Designing a minibinder against a Bifidobacterium LytTR family protein

The surface covered by the binder is formed by helices, short strands and loops of a LytTR family DNA-binding domain-containing protein from Bifidobacterium. It mixes nonpolar side chains with acidic and basic ones. All structures and binding outcomes described here come from computer prediction, not from measurement.

Target sequence: MIELAIVEDDEAQAWLLHRYVERYAAEHGADIHTTVHGSAEDLLDNRAKAADLVFMDIQLPGIDGMEAVRRICERRTDVPVIFITSLAQYAIEGYRVHALDFVVKPVSYSNFEFKMTRAMRAVQREHGISVVVRSDDGLHVVETRNIRYLEVRNHDLIYHLTMGELRTRGSVTERERDLLDAGFVRCNVCYLVNMRHISDITDDGLVLDDGTVLGVSRARRRSTMEAFARYMGGAC

Starting binder sequence: MPSREDFRRLRRQFRIMERMFRLWLDDDDDDDDDDDDDDDGEEARRKIMRVLDQRRDRVRRLERAMARQ

Predicted structure:
């Protein structure tokens, strides 16, 4: 379940955004709980729930949205924030405070959906997801944070876990697509690596947190760097 | 407050990105092939440098905040 906060002092706008979130959740099969705050102070004082995603109006009475984001980012580095503003000039300034994205009012659903989908990718990277792996001895539910890398070997797809291995049949290209937003990168024809588990890099390749070394294809070096940069360039 | 584990993860990720840049991006620049017309490569390099600069600034701010505890 994803905790989404809307910070908006205009009740009509807050209601519209809440309806958009509900529509998005229904259409995309997402499990989202929404909390609406009339002020940034309410969000910053709400210690009982940590938001996973924030939609923030810039113009708020009291603490404005730009200052609120600065305070959130001082405490957490992994919360995606999307600004929603009637002031188009703030769209450029939003990048200066490391907001993930921005939307200019009036908000259409299609623009909301586009921005929401990008934000959900960042949230899933932080939460991880559960995947089902069919192996010879049954079905296994595996949390992506416990997968170090996938390896293609002789028509088999091997999940190298933090605790053991699972062997299955399947396409690494399909798994690459399935795991696109969970922080994996195809660094080699044979490897799909979880960037969470990369601890170093040397001339020989990527070094994982268990000492495993994975070679990076020359042709995939740039895409691996770009993927890692996007992985680092998340919330706040 | 950011956890100390979150902060350590951020620093490690930053170090890894700098090493990738040093090992892979700089070596390509030293080949002296005709790279004048590769706009896609230069744009990608510029994007990576912006991410590095932003994360470096964030890490410095967090280091100062952690030191005041």
């Amino acid at each position: 379940m994803i905790e989404l906060a809307i910070v908006e002092d205009d009740e009509a706008q807050a209601w519209l955004l809440h309806r958009y979130v509900e529509r998005y959740a229904a259409e995309h099969g997402a499990d989202i709980h929404t909390t609406v705050h009339g002020s940034a102070e309410d969000l910053l004082d709400n210690r009982a729930k940590a938001a996973d995603l924030v939609f923030m109006d810039i113009q708020l009475p009291g603490i404005d949205g730009m200052e609120a984001v600065r305070r959130i980012c001082e405490r957490r580095t992994d919360v995606p924030v999307i600004f929603i503003t009637s002031l188009a000039q703030y769209a450029i300034e939003g990048y200066r405070v490391h907001a993930l994205d921005f939307v200019v009012k009036p908000v259409s659903y299609s623009n909301f959906e586009f921005k929401m989908t990008r934000a959900m990718r960042a949230v899933q990277r932080e939460h991880g997801i559960s995947v089902v792996v069919r192996s010879d001895d049954g079905l296994h539910v595996v949390e992506t944070r416990n997968i170090r890398y996938l390896e293609v070997r002789n028509h088999d797809l091997i999940y190298h876990l933090t605790m053991g291995e699972l062997r299955t049949r399947g396409s690494v290209t399909e798994r690459e697509r399935d795991l696109l937003d969970a922080g994996f990168v195809r660094c080699n024809v044979c490897y799909l690596v979880n960037m969470r588990h990369i601890s170093d890099i040397t001339d020989d390749g990527l070094v994982l947190d268990d000492g495993t070394v994975l070679g990076v294809s020359r042709a995939r070096r740039r895409s691996t760097m770009e993927a890692f940069a996007r992985y680092m360039g998340g919330a706040c | 407050m950011p956890s100390r584990e979150d902060f350590r993860r951020l620093r490690r990720q930053f170090r890894i990105m700098e090493r990738m840049f040093r090992l892979w991006l700089d070596d390509d620049d030293d080949d002296d092939d005709d790279d004048d017309d590769d706009d896609d490569g230069e744009e990608a390099r510029r994007k990576i440098m912006r991410v590095l600069d932003q994360r470096r600034d964030r890490v410095r701010r967090l280091e100062r905040a952690m030191a005041r505890q």

The binder has two helices and 69 residues, and every residue named here with a higher number belongs to the target. Each variant is built on, and compared with, the best design so far, called the template. The first template is the starting binder, which the prediction cannot place on the target with confidence.

Q: What happens with P2→E + M20→W, in the binder's opening loop and first helix?

A: Predicted affinity falls. Neither the template nor the variant has a reliable binding position, so no contacts can explain the effect of the added charge or the bulkier ring. Both replacements are dropped.

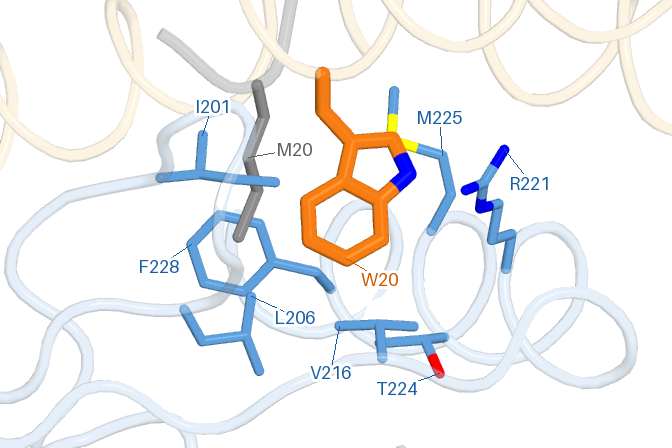
M20→W near target I201, M225 and F228, with the old side chain in gray, the new one in orange and target residues in blue. Throughout, dashed lines are the polar contacts of just the one model drawn; the text counts only contacts that most of the models share.

Q: How does R19→K + W24→F, both in the first helix, compare?

A: Predicted affinity stays about level. The variant does settle on the target, with K19 forming a salt bridge to D200 and resting against I201, while F24 lies against I201, V216, R221 and M225. These plausible contacts bring no overall gain, and the template stays.

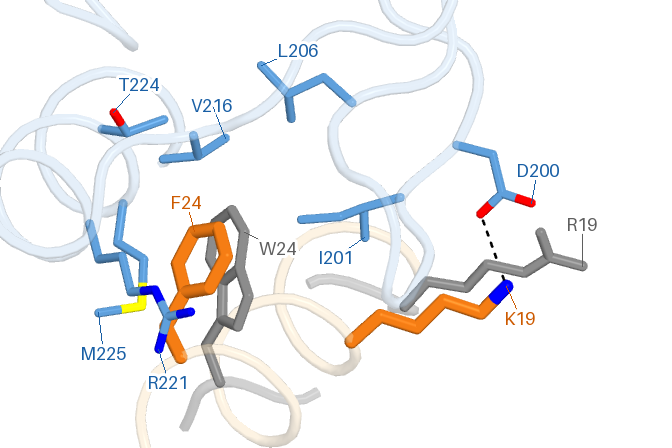
W24→F + R19→K with target D200, I201, V216, R221 and M225.

Q: What about M17→Q in the first helix with R55→H + R58→Q in the second?

A: The modelled interface deteriorates. The variant gives up a nonpolar side chain and two positive charges, but its position is as uncertain as the template's, leaving the cause unknown. It is set aside.

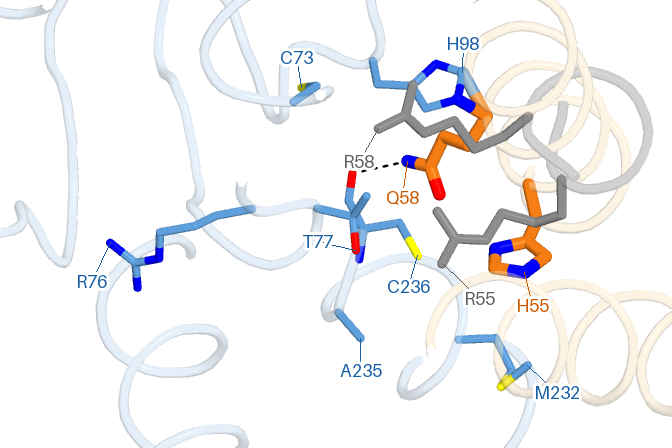
R58→Q + R55→H with target C73, R76, M232 and C236.

Q: What does R19→K + R55→K do, exchanging arginine for lysine in each helix?

A: Predicted affinity rises, and the binder now has a defined position. K19 again pairs with D200 and touches I201. K55 lies against M232 and hydrogen-bonds to its backbone. Lysine suits such places because it offers a nonpolar stem and a charged tip. R19→K brought no gain alongside W24→F, but its different partner here prevents assigning credit. This variant becomes the template.

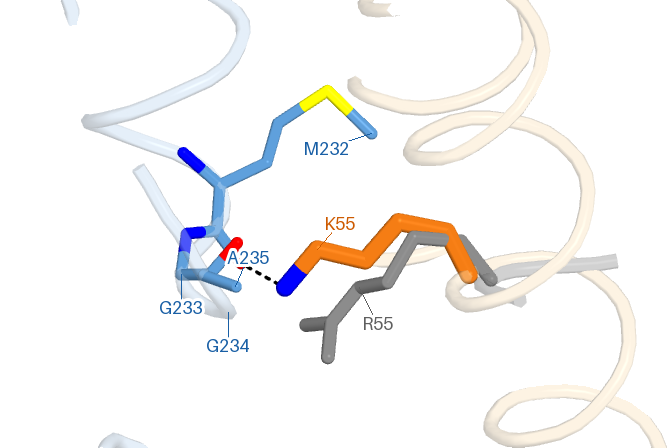
R55→K beside target M232, G233, G234 and A235.

Q: How does the binder respond to M17→L + G41→A, one in each helix?

A: The modelled interface improves. M17 reaches M225, F228, A229 and M232, and L17 keeps all but M225, so a compact branched side chain appears sufficient on this nonpolar patch. A41, like the glycine, only grazes R222. Alanine may steady the second helix, though the contacts do not establish that. Both are carried forward.

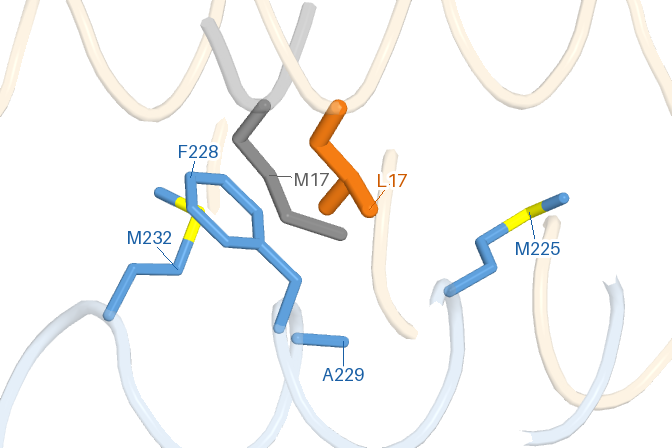
M17→L against target M225, F228, A229 and M232.

Q: And I16→V + I48→V, which trims a carbon from an isoleucine in each helix?

A: Predicted affinity goes up. V16 retains D200 and F228 from a footprint that also included I198 and S199, while V48 keeps M225 and releases E226. The binder shifts, bringing P2 against R75 and A44 against E226, though R9 also approaches the similarly charged R196. The smaller side chains may allow better seating overall. This is the new template.

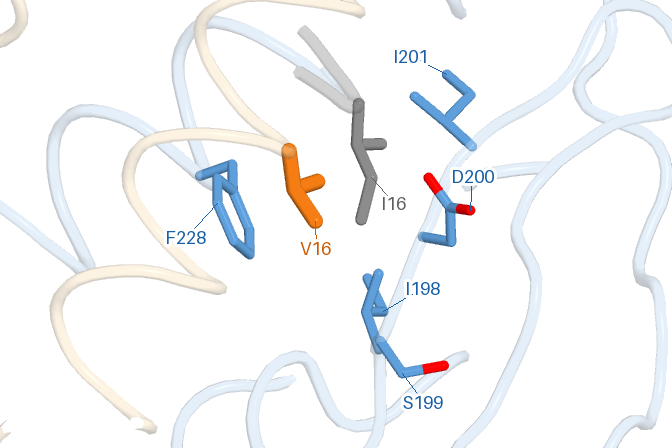
I16→V with target I198, S199, D200 and F228.

Q: What comes of Q13→N in the first helix plus R50→A + Q54→H in the second?

A: The modelled interface improves. N13 touches F228 and M232 just as the longer glutamine does. R50 has no lasting partner, and A50 merely brushes Y95. Position 54 moves its contact from H98 to A99, and binder R12 gains a hydrogen bond to the backbone of R196. No single replacement can be credited, and all three enter the template.

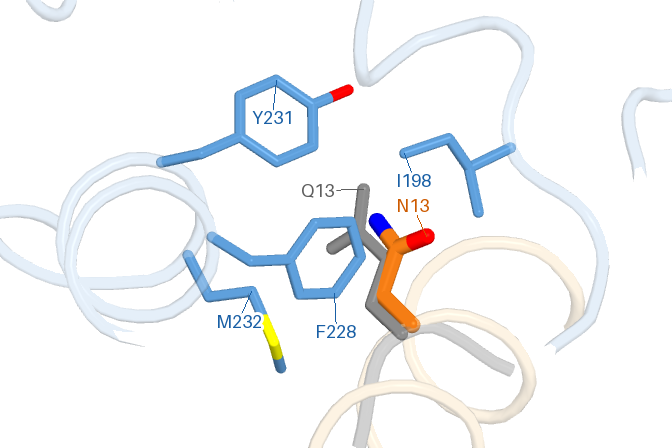
Q13→N near target I198, F228, Y231 and M232.

Q: What is the effect of L23→R + R58→Y, one in each helix?

A: Predicted affinity falls. R23 trades leucine's contact with I201 for one with T202 and a salt bridge to D203. Y58 still touches C236 but loses arginine's hydrogen bonds to the backbones of C73, R76 and C236. The R12 bond to R196 and the H54 contact with A99 also disappear. The new salt bridge seems poor compensation, and the template is kept.

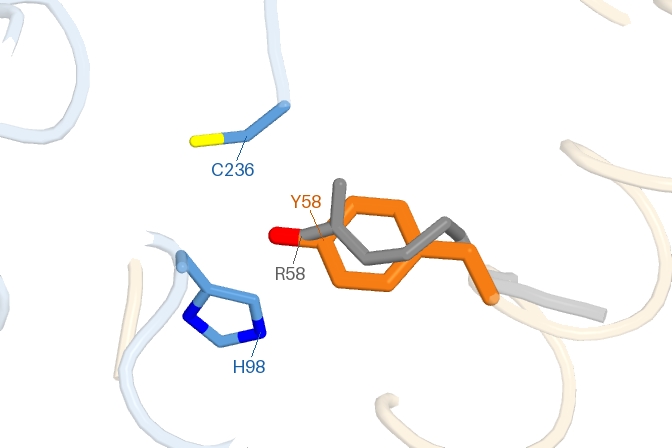
R58→Y with target H98 and C236, the old binder overlaid on the new pose.

Q: How does N13→Q in the first helix fare with V48→L + A50→P in the second?

A: The modelled interface deteriorates. Q13 keeps the same partners, L48 adds E226 to M225, and P50 loses the faint touch on Y95. Binder F14, K55 and R58 gain contacts around target A229 to G233, while R12, A44 and H54 lose their links to R196, E226 and A99. Proline may distort the helix, but the longer side chains could also be responsible. None is retained.

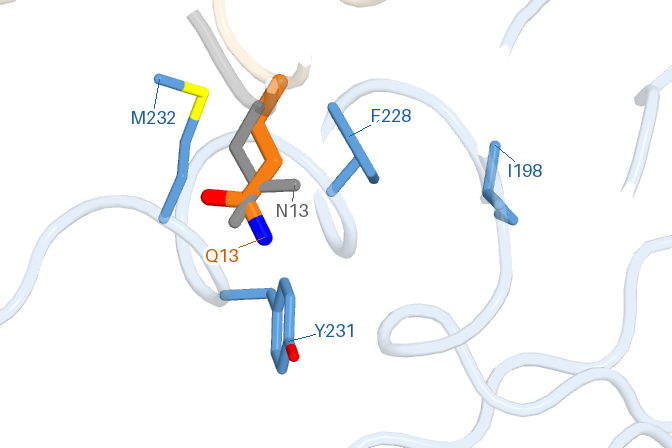
N13→Q near target I198, F228, Y231 and M232.

Q: What follows from A41→I + V48→K + K55→Y, all in the second helix?

A: Predicted affinity falls sharply. I41 has no stable partner. K48 still meets M225 but brings a positive charge near R222, where repulsion is likely. Y55 contacts M232 and G233, giving up lysine's hydrogen bonds to the backbones of A235 and C236. A44 leaves R222 and E226, and R12 loses its bond to R196. New links from binder D6 to T77 and D30 to R218 apparently cannot compensate, so the template stands.

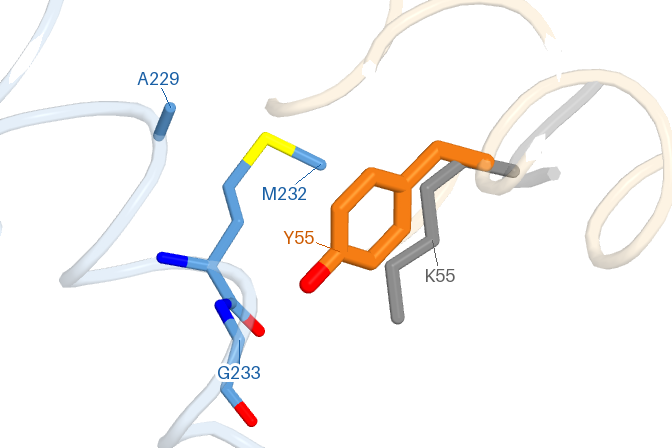
K55→Y with target A229, M232 and G233, the old binder overlaid on the new pose.

Q: What about D27→A in the first helix with V51→Y in the second?

A: The modelled interface deteriorates greatly. A27 loses aspartate's glancing contact with R218 and R221, although binder D28 now pairs with R221. Y51 sits on A229 as valine does, but F21 leaves M225, A44 leaves E226, and R12 loses its bond to R196. The large ring may wedge the surfaces apart, though the lost charge could matter too. The variant is discarded.

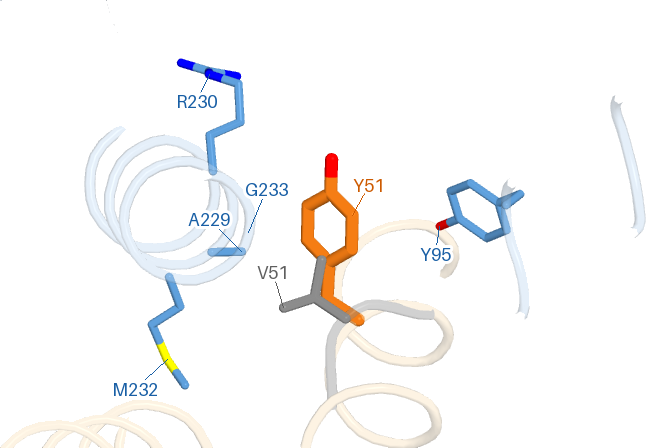
V51→Y near target Y95, A229, R230 and M232.

Q: How does D40→E + K47→R, in the second helix, turn out?

A: Predicted affinity is essentially unchanged. D40 hardly reaches R222 and K47 has no steady partner, whereas E40 forms a salt bridge with R222 and R47 forms one with E226. Competition from water often limits the value of surface charge pairs, which may apply here. The template remains.

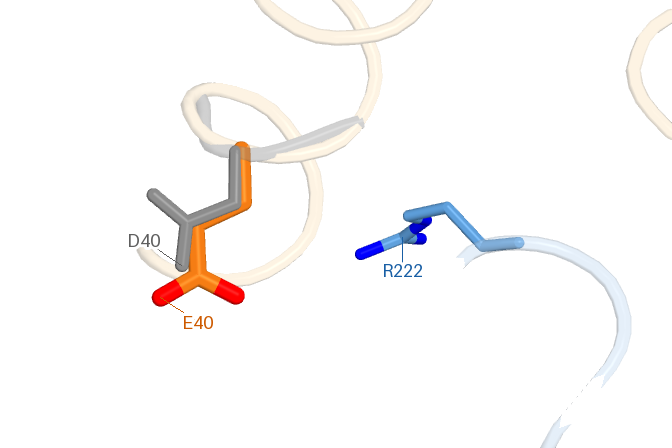
D40→E beside target R222.

Q: What happens with P2→I in the opening loop and R60→E in the second helix?

A: The modelled interface holds about steady. I2 rests on T77 as proline does, and position 60 stays clear of the target with either charge. Binder L10 gains T77 while H54 loses A99. Neither replacement is adopted.

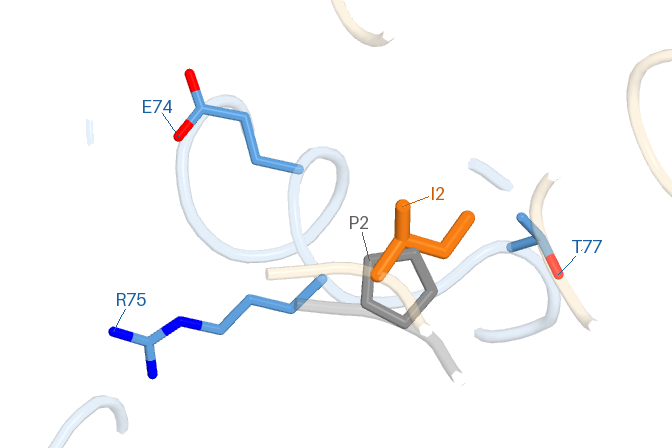
P2→I near target E74, R75 and T77.

Q: And A44→I + A50→S, both in the second helix?

A: Predicted affinity barely moves. I44 keeps alanine's contacts with R222 and E226, and S50 exchanges a brush with Y95 for a hydrogen bond to H98. K47 pairs with E226, and H54 leaves A99 and takes over K55's bond to the A235 backbone, while R9 loses its salt bridge to E126. The gains and losses seem to cancel, leaving the template in place.

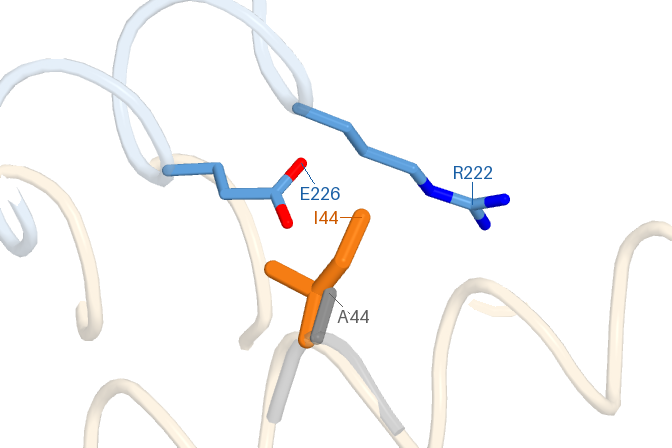
A44→I against target R222 and E226.

Q: What does R9→V + L25→M do in the first helix?

A: The modelled interface is about as good as before. V9 sheds both the attraction to E126 and the repulsion from R196, which may offset each other. M25 loses leucine's contact with M225, and H54 loses A99, with little net cost. The template is unchanged.

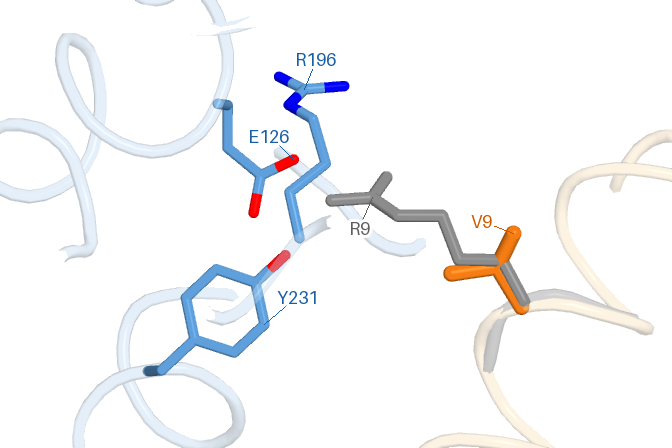
R9→V near target E126, R196 and Y231.

Q: How does K19→I + F21→Y in the first helix, with L62→G in the second, compare?

A: Predicted affinity drops steeply, and the binder can no longer be placed reliably. Isoleucine cannot reproduce the K19 salt bridge to D200, and tyrosine adds a polar hydroxyl where F21 meets M225. L62 has no steady target contact, but glycine could weaken its helix. Any of these may contribute, and all are dropped.

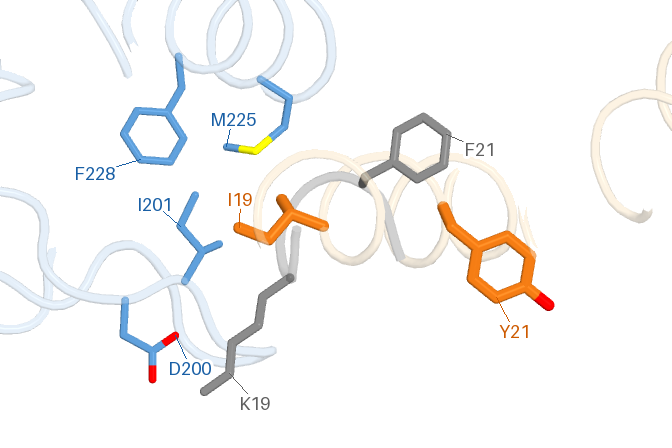
K19→I + F21→Y with target D200, I201, M225 and F228.

Q: What results from M1→G + P2→I in the opening loop?

A: Predicted affinity stays much the same. M1 skims E74 and R75, and G1 only R75. I2 adds R75 to the T77 contact, and binder L10 again reaches T77. This end of the binder appears tolerant of change, and the template is retained.

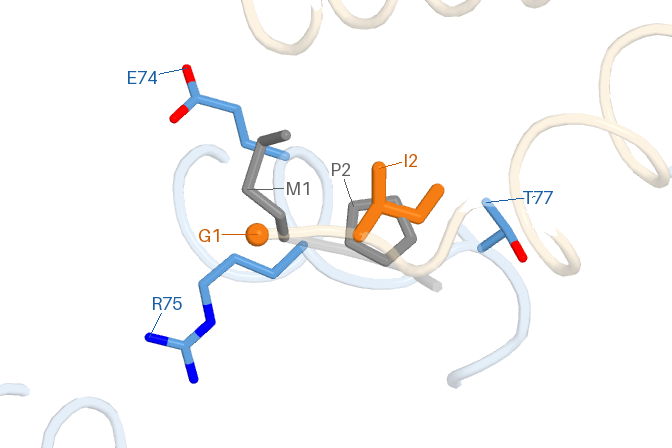
P2→I + M1→G with target E74, R75 and T77.

The best design overall is the template established by Q13→N + R50→A + Q54→H, which also carries R19→K + R55→K, M17→L + G41→A and I16→V + I48→V. Its modelled interface is confident and far better than that of the start.

Final binder sequence: MPSREDFRRLRRNFRVLEKMFRLWLDDDDDDDDDDDDDDDAEEARRKVMAVLDHKRDRVRRLERAMARQ

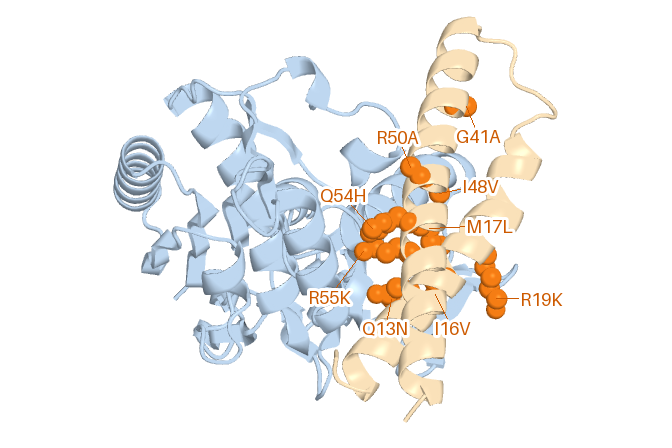
The final complex, with the target in pale blue, the binder in pale orange and side chains that differ from the start as orange spheres.

The predictions favor a binder that covers the target's nonpolar surface at I201, M225, F228, A229 and M232. The first helix does so with V16, L17, M20, F21, L23 and W24, the last also reaching V216, R221 and T224, and with a short polar N13 alongside. The second helix contributes small nonpolar side chains at V48 and V51. Around this core, the favored design has long, positively charged side chains: K19 pairs with D200, R12 bonds to the R196 backbone, K55 to the backbones of M232, A235 and C236, and R58 to those of C73, R76 and C236.

Because replacements come in groups, the warnings from these predictions are inferences. They argue against tyrosine at 51, 55 or 58, a positive charge at 48 near R222, loss of the charge at 19, and proline or glycine within the second helix. Positions 1, 2, 9, 25, 44 and 60 appear more forgiving, and extra salt bridges from 40 and 47 bring no clear predicted benefit.